# A nanobody against a Chitinophaga DinB family protein

The target was a DinB family protein from Chitinophaga.

Target sequence: MKELLQQAAVYNIWANQCICKALLVLPDEILDKPFVSSYPSLRLTVYHIWGIEALWYQRFMMAERSLIPQYEGSFAGFADKFLLQSKALRDFTDKATQVRLEHTMEYRNGRLVNCKSLVWQSLYHLFNHSTYHRGQVITLLRQAGVVKVPNTDYIEFSRSKVRI

Starting nanobody (both chains numbered sequentially): QVQLVESGGGLVQAGGSLRLSCAASGFTISNYWSYWYRQAPGKEREWVAAIFPSGGTTRYADSVKGRFTISRDNAKNTVYLQMNSLKPEDTAVYYCNVVDLFSLDPIEQYWGQGTQVTVSA

Computed backbone of the complex, before any changes:
Amino acid sequence: MKELLQQAAVYNIWANQCICKALLVLPDEILDKPFVSSYPSLRLTVYHIWGIEALWYQRFMMAERSLIPQYEGSFAGFADKFLLQSKALRDFTDKATQVRLEHTMEYRNGRLVNCKSLVWQSLYHLFNHSTYHRGQVITLLRQAGVVKVPNTDYIEFSRSKVRI
Amino acid sequence: QVQLVESGGGLVQAGGSLRLSCAASGFTISNYWSYWYRQAPGKEREWVAAIFPSGGTTRYADSVKGRFTISRDNAKNTVYLQMNSLKPEDTAVYYCNVVDLFSLDPIEQYWGQGTQVTVSA
């Protein structure tokens, strides 16, 4: 269980780097181009991925007050913050004991409903959620006319011997 | 009842000004990224301006930089687009969009119905 979560955490960093690299070279008109999707643009889709990673990390740290993360700077500054957040999730996963991973966490969801989840289930959900929205980013990149889109398939990562 | 309503469109001569309003009811706009888009007849909808939730950072399409200003008044639950030095090319239906990026539940965004802006030569 832990080893699989650790690989998922490293993959998550790698995949987020691939996405950020592709977006860093795009002008604001493309980043903010409107689409019919979960979020209306490339920028907002990637900001959502980051925001949810940051929010779950605060829950894992048992923060008494969860602060919704905010970012209003350049996309390059965003990419740095996002990758640091993804690395913080890997560091949490590496340090978590089996007992910690099987611990039940309590939190409120966005509708203020009290929820309980195992720590390992929350990590699995989080990595799955980021993968879900990265799939949307790839589609939006193609719809925006970007010719060379990144390949974020897990199997490509597993073959690459990446050590992030 | 959740609603987002644009107003302030109309007919104006080239070089004139208009101020569009986007008023929210049934929810608090302060947590939302706010956007103005426009769609001219026979063209795709295009991005015009964005303002971040805190109201500090703004972004503009090149075609409107220096002429248009997006702002917000969180106490009035309203986003504005001040349009100066209007050109016939600015003729379009203008749409307001607001997005909650940090909802843990289904994606939350709202669109207004649009307001017509017509700029005569």

All structures and binding effects described here were computed, not measured.

## CDR3 and the CDR2 face

The first trial made F102Y in CDR3. With this mutation present, the binder's predicted hold on the target stayed about the same. Phe102 had packed against the target's Trp50, Gly51, Ile68 and Pro69. Tyrosine kept only Gly51 and Ile68, and its hydroxyl found no partner. The starting sequence remained the working design.

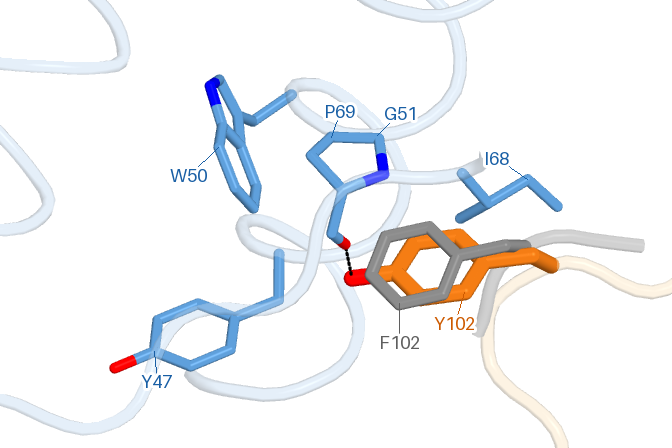
F102Y near the target's Trp50, Gly51, Ile68 and Pro69, with the old side chain gray, the new one orange and target residues blue. Each close-up shows one of several predicted models, with close polar atoms joined by dashes; the text goes by what most predictions agree on, which may be fewer bonds.

For the binder carrying F52L in CDR2, predicted association was strongly disfavored relative to the working design. Phe52 had rested on the target's Tyr71 and Glu72. The variant could not be placed reliably, so a need for the broad, flat ring is only an inference.

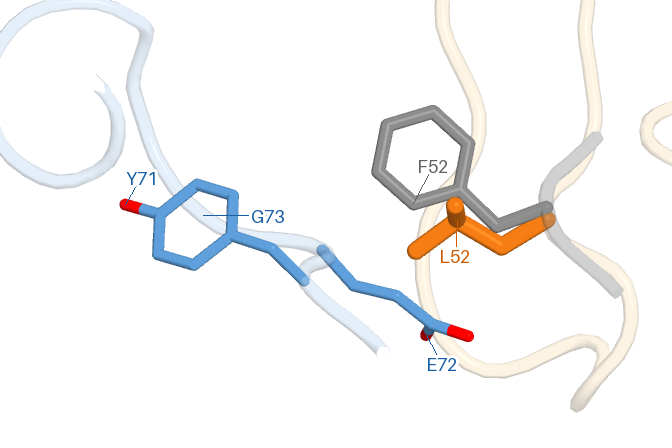
F52L laid onto the earlier pose, beside the target's Tyr71, Glu72 and Gly73.

With F52M and T57R in CDR2 and I107E in CDR3, the binder likely ranked far below the working design. The mutations removed the same ring, a threonine hydrogen-bonded to the target's Glu72, and an isoleucine lying against its Ser38. No dependable complex emerged, and their effects could not be separated.

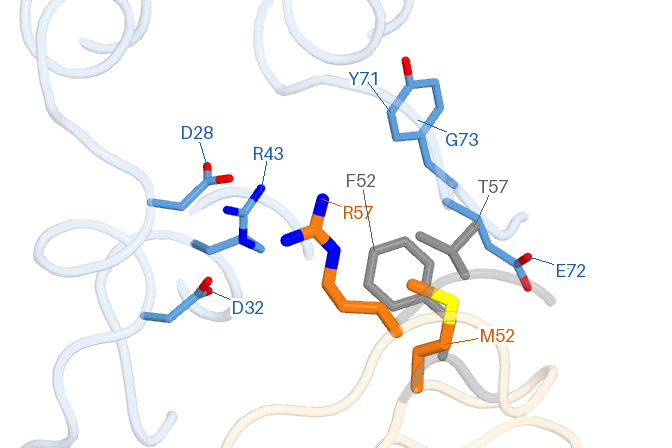
T57R and F52M near the target's Asp28, Asp32, Arg43, Tyr71 and Glu72.

The sequence containing L101P and D105E, both in CDR3, was predicted to bind more tightly. Leu101 had packed on the target's Tyr39, Leu44 and Tyr47 and made a backbone hydrogen bond to His48, whereas proline had no steady contact. Asp105's salt bridge to the target's Arg111 dwindled to a faint touch. Elsewhere the binder gained packing on the target's Glu29 and Gln70 but lost other contacts with Ser38 and Tyr39. These exchanges do not explain the gain, though proline may have stiffened the loop. Both mutations entered the working design.

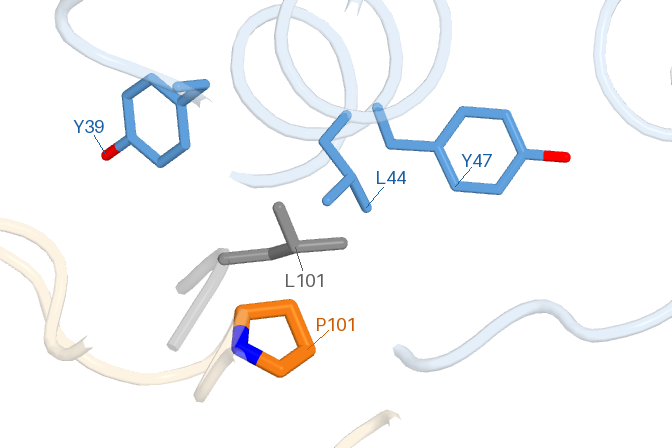
L101P beside the target's Tyr39, Leu44 and Tyr47.

Put simply, P53T in CDR2 left the binder sticking about as before in the prediction. Pro53 had only grazed the target's Gln70 and Glu72, while threonine hydrogen-bonded to Glu72 through both backbone and side chain. Such bonds can add little when they merely replace bonds to water. Proline was retained.

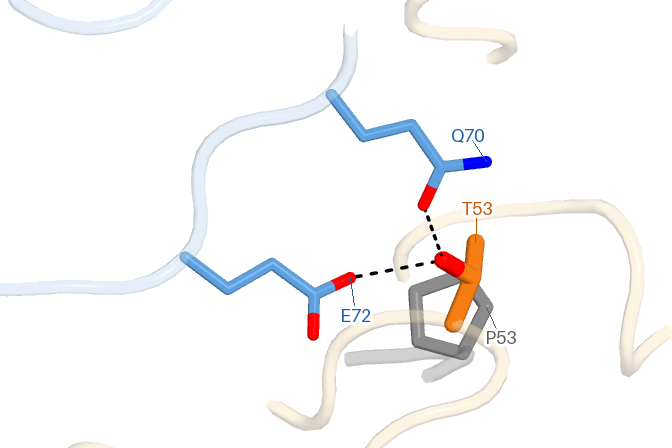
P53T beside the target's Gln70 and Glu72.

When Y35S, S54V and R59G were present together, the predicted hold loosened greatly. In CDR1, Tyr35 had packed on the target's Leu44. In CDR2, Ser54 had bonded through its backbone to the target's Glu72, and Arg59 had formed a salt bridge with Asp28 and a hydrogen bond to the Gly73 backbone. Losing a ring, a hydroxyl and a charge at once left the binding mode uncertain, with no single mutation identifiable as the cause.

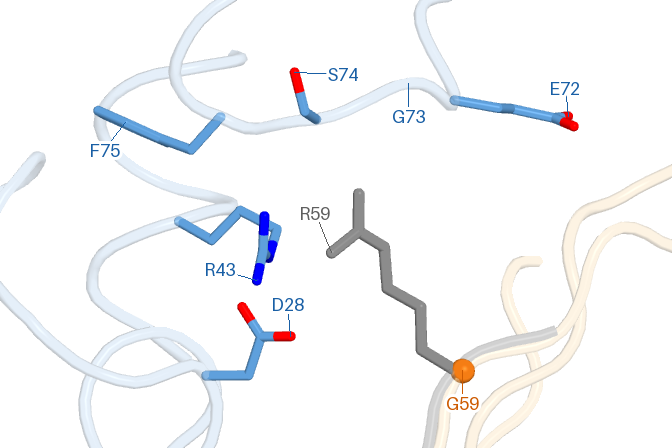
R59G laid onto the earlier pose, near the target's Asp28, Arg43, Glu72 and Gly73.

## CDR1 and CDR3 along the target's helices

For the binder carrying W33F in CDR1, predicted association was strongly favored over the working design. Phenylalanine packed on the target's Leu44 and Tyr47, just as tryptophan had. Around it, the binder's Pro101 gained packing on Tyr47 and a backbone hydrogen bond to His48, and Tyr35 bonded to the target's Asp32, although Arg59 lost its bond to Gly73. The smaller ring probably let its neighbors settle closer while still covering the hydrophobic patch. W33F was carried forward.

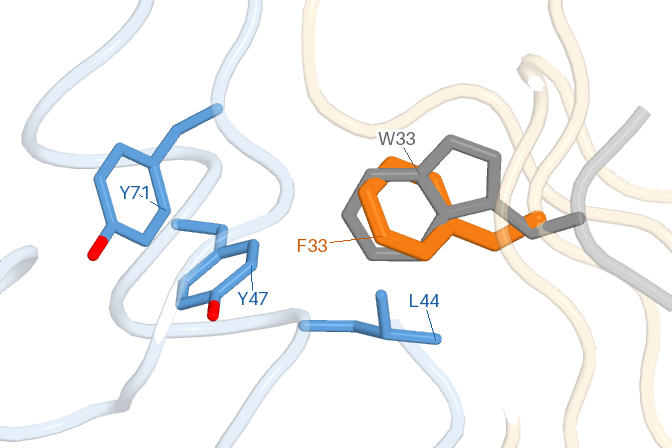
W33F beside the target's Leu44, Tyr47 and Tyr71.

With S34A in CDR1 and F102Y and S103L in CDR3, the binder likely ranked above the working design. Position 34 made no steady contact in either form. Tyr102 kept the target's Tyr47, Trp50 and Gln70, traded Gly51 for Pro69, and hydrogen-bonded to the Tyr71 backbone. Ser103 had just brushed the target's Ile52, but leucine packed on Leu55, Ile68 and Pro69, a nonpolar patch suited to its branched side chain.

The pose also shifted, moving the binder's Tyr35 from the target's Asp32 and Leu44 to Pro40. Leu103 is a plausible contributor, and the previously neutral F102Y may have helped in this new setting, but neither was isolated here. All three mutations joined the working design.

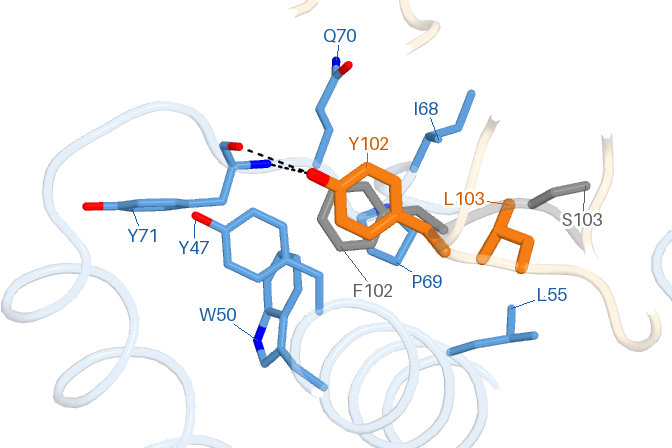
F102Y and S103L among the target's Tyr47, Trp50, Leu55, Ile68, Pro69 and Tyr71.

The sequence containing F52S in CDR2 with L104S and P106R in CDR3 was predicted to bind far more loosely. Phe52 had by now been packing on the target's Asp32, Arg43 and Glu72. Leu104 had touched the target's Gly110 and bonded through its backbone to Tyr39, while Pro106 made only glancing contacts. As with the earlier replacements of Phe52, no trustworthy arrangement was found.

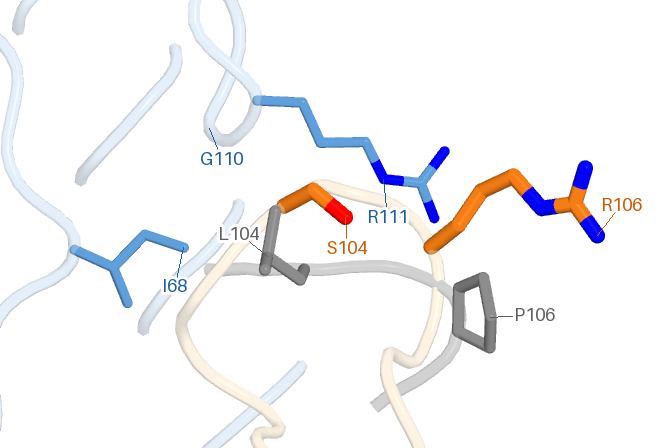
L104S and P106R near the target's Ile68, Gly110 and Arg111.

Put simply, L104S, P106R and I107P, all in CDR3, made the modelled binder stick less tightly. Arg106 packed on the target's Gly110 and bonded to its backbone, but positions 104 and 107 both lost Tyr39, and the binder's Glu105 lost a hydrogen bond to the target's His129. This milder setback shared two mutations with the preceding trial, suggesting that F52S had done much of the damage there.

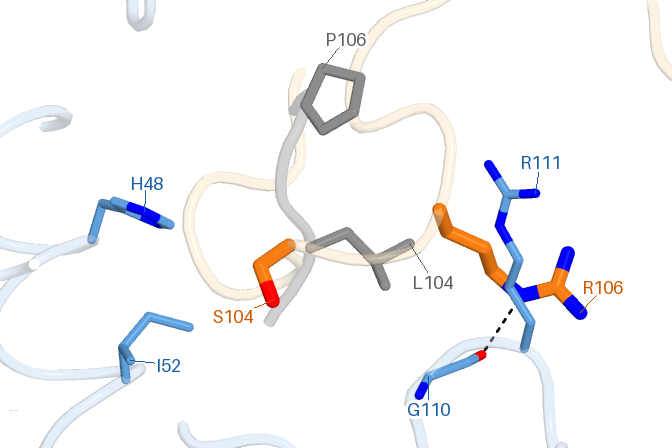
L104S and P106R near the target's His48, Ile52, Gly110 and Arg111.

Once Y35K was present in CDR1, the predicted hold loosened sharply. Tyr35 had lain against the target's Pro40, and the lysine variant had no well-defined docking position. A flexible, charged side chain is probably a poor substitute for a ring against proline. The earlier trial containing Y35S was also consistent with a need for the ring.

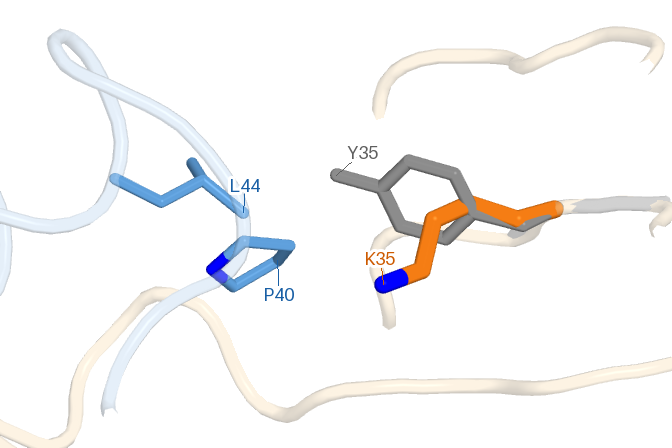
Y35K laid onto the earlier pose, beside the target's Pro40 and Leu44.

For the binder carrying L103A, L104S and I107P, predicted association was disfavored relative to the working design. Alanine gave up Leu103's packing on the target's Leu55, Ile68 and Pro69. Ser104 kept the backbone bond to Tyr39, and Pro107 touched Ser38 and Tyr39, but the pose shifted and the binder's Phe33 and Tyr102 both left the target's Tyr47. Reduced hydrophobic contact is a reasonable explanation, though L104S and I107P had also appeared in a weaker variant that kept Leu103.

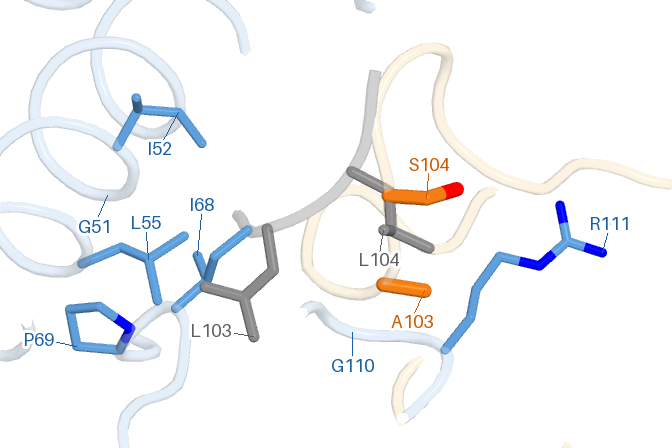
L104S and L103A near the target's Leu55, Ile68, Pro69 and Gly110.

## Positions in and around the central contacts

With D100N in CDR3, the binder likely ranked far below the working design. Asp100 had no steady target contact, and asparagine only skimmed the target's Tyr39, so direct contacts do not account for the drop. Other contacts rearranged, and the binder's Tyr102 lost its bond to the Tyr71 backbone. The aspartate's charge may have helped hold CDR3 in shape.

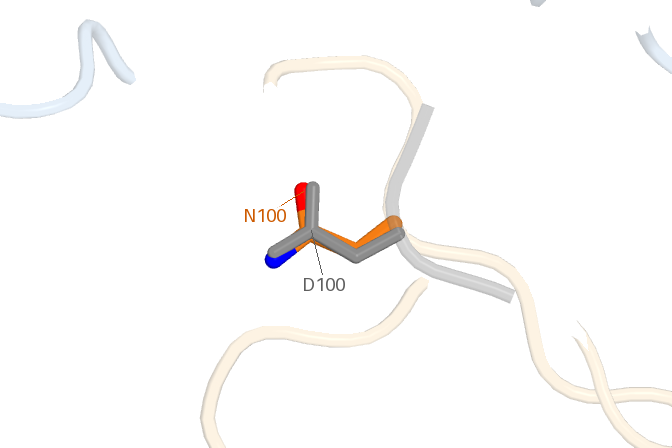
D100N, with no target residue close enough to be drawn.

The sequence containing P53R in CDR2 was predicted to bind much more loosely. Proline had scarcely reached the target's Glu72, whereas arginine packed on Gln70 and made hydrogen bonds with Pro69 and Glu72. The neighboring Phe52, however, lost the target's Asp32. Since threonine had been tolerated in an earlier design, arginine's bulk or charge seems a likelier problem than the loss of proline.

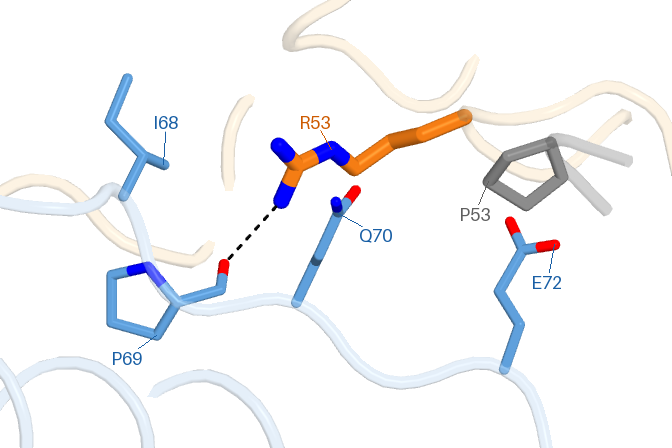
P53R beside the target's Ile68, Pro69, Gln70 and Glu72.

Put simply, F33L in CDR1 made the modelled binder stick far less tightly. Phenylalanine had covered the target's Leu44 and Tyr47, but leucine barely reached Leu44, and the pose shifted. Taken with W33F, this suggests a narrow preference: tryptophan was too bulky, leucine covered too little, and a single ring fitted.

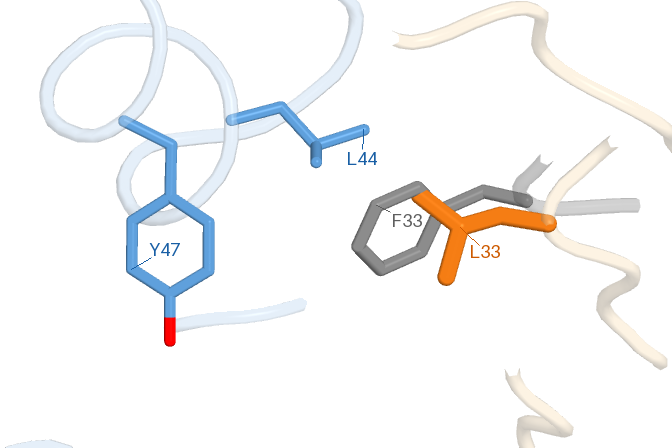
F33L beside the target's Leu44 and Tyr47.

With S54T in CDR2 and E105D and P106M in CDR3 present, the predicted hold loosened. Thr54 preserved both hydrogen bonds to the target's Glu72, and Met106 found no lasting partner. Glu105 had been bonding to the target's His48, His129 and His133, whereas aspartate only packed on Asn109. Being one carbon shorter, it may have been unable to reach the histidines, although this mutation was not tested alone.

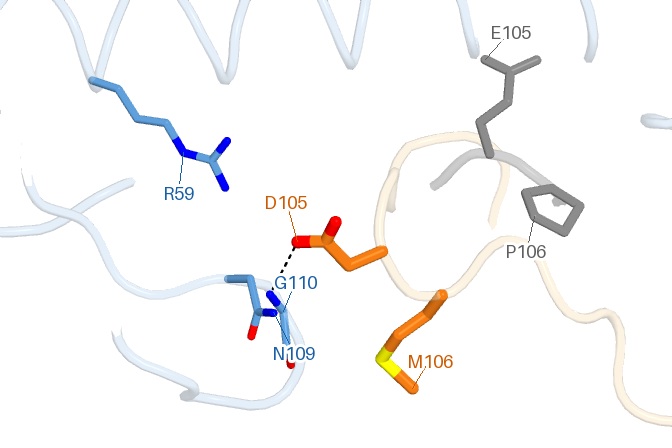
E105D and P106M near the target's Arg59, Asn109 and Gly110, with the old binder laid onto the new pose.

For the binder carrying P101R in CDR3, predicted association was on par with the working design. Proline had packed on the target's Tyr39 and Leu44 and made a backbone bond with His48. In a shifted pose, arginine instead packed on and hydrogen-bonded to Gln70, while the binder's Phe33 lost Tyr47. The new contacts apparently offset the lost ones, and proline was retained.

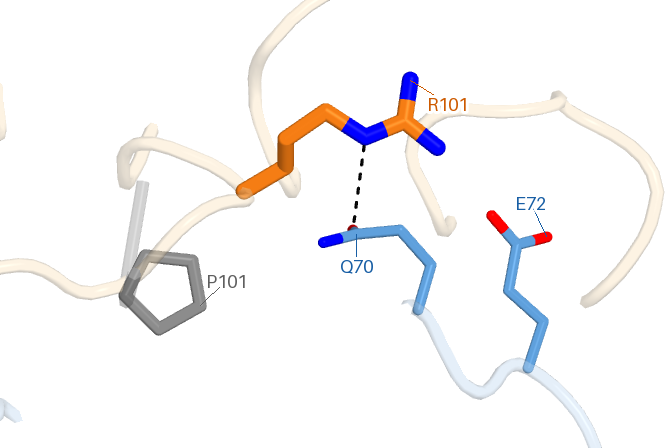
P101R near the target's Gln70 and Glu72, with the old binder laid onto the new pose.

## The interface as a whole

The best design carried W33F, S34A, L101P, F102Y, S103L and D105E. It was predicted to bind far better than the starting nanobody, with a confidently modelled interface.

Final sequence: QVQLVESGGGLVQAGGSLRLSCAASGFTISNYFAYWYRQAPGKEREWVAAIFPSGGTTRYADSVKGRFTISRDNAKNTVYLQMNSLKPEDTAVYYCNVVDPYLLEPIEQYWGQGTQVTVSA

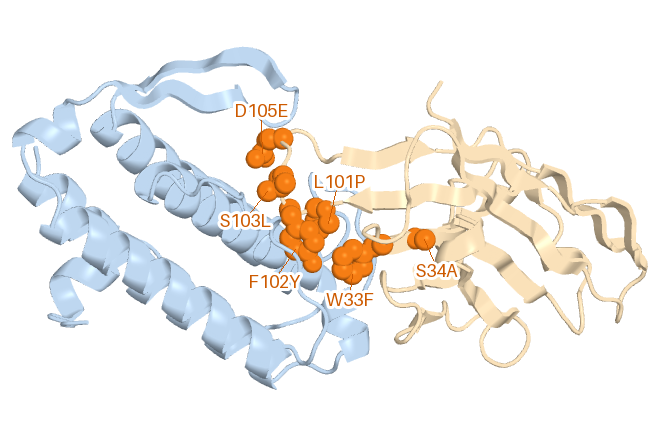
The final complex, with the target pale blue, the binder pale orange and side chains that differ from the start as orange spheres.

The predictions favor aromatic rings at the center of the binder: Phe33 on the target's Leu44 and Tyr47, Tyr35 on Pro40, and Phe52 against Asp32, Arg43 and Glu72. In CDR3, they favor a ring at 102 against the target's Tyr47 and Trp50, and a sizeable hydrophobic residue at 103 for Leu55, Ile68 and Pro69. Proline suited position 101, though arginine did about as well.

The favored design also placed the binder's Glu105 at the target's three histidines, Arg59 at its Asp28 and Asp32, and Ser54 at its Glu72. The evidence for these polar positions, as for Leu103, came from combined mutations and is less certain.

The predictions argue against nonaromatic residues at binder positions 33, 35 and 52, tryptophan at 33, arginine at 53, and pairing serine at 104 with proline at 107. They also favor keeping Asp100, even though it made no steady contact with the target.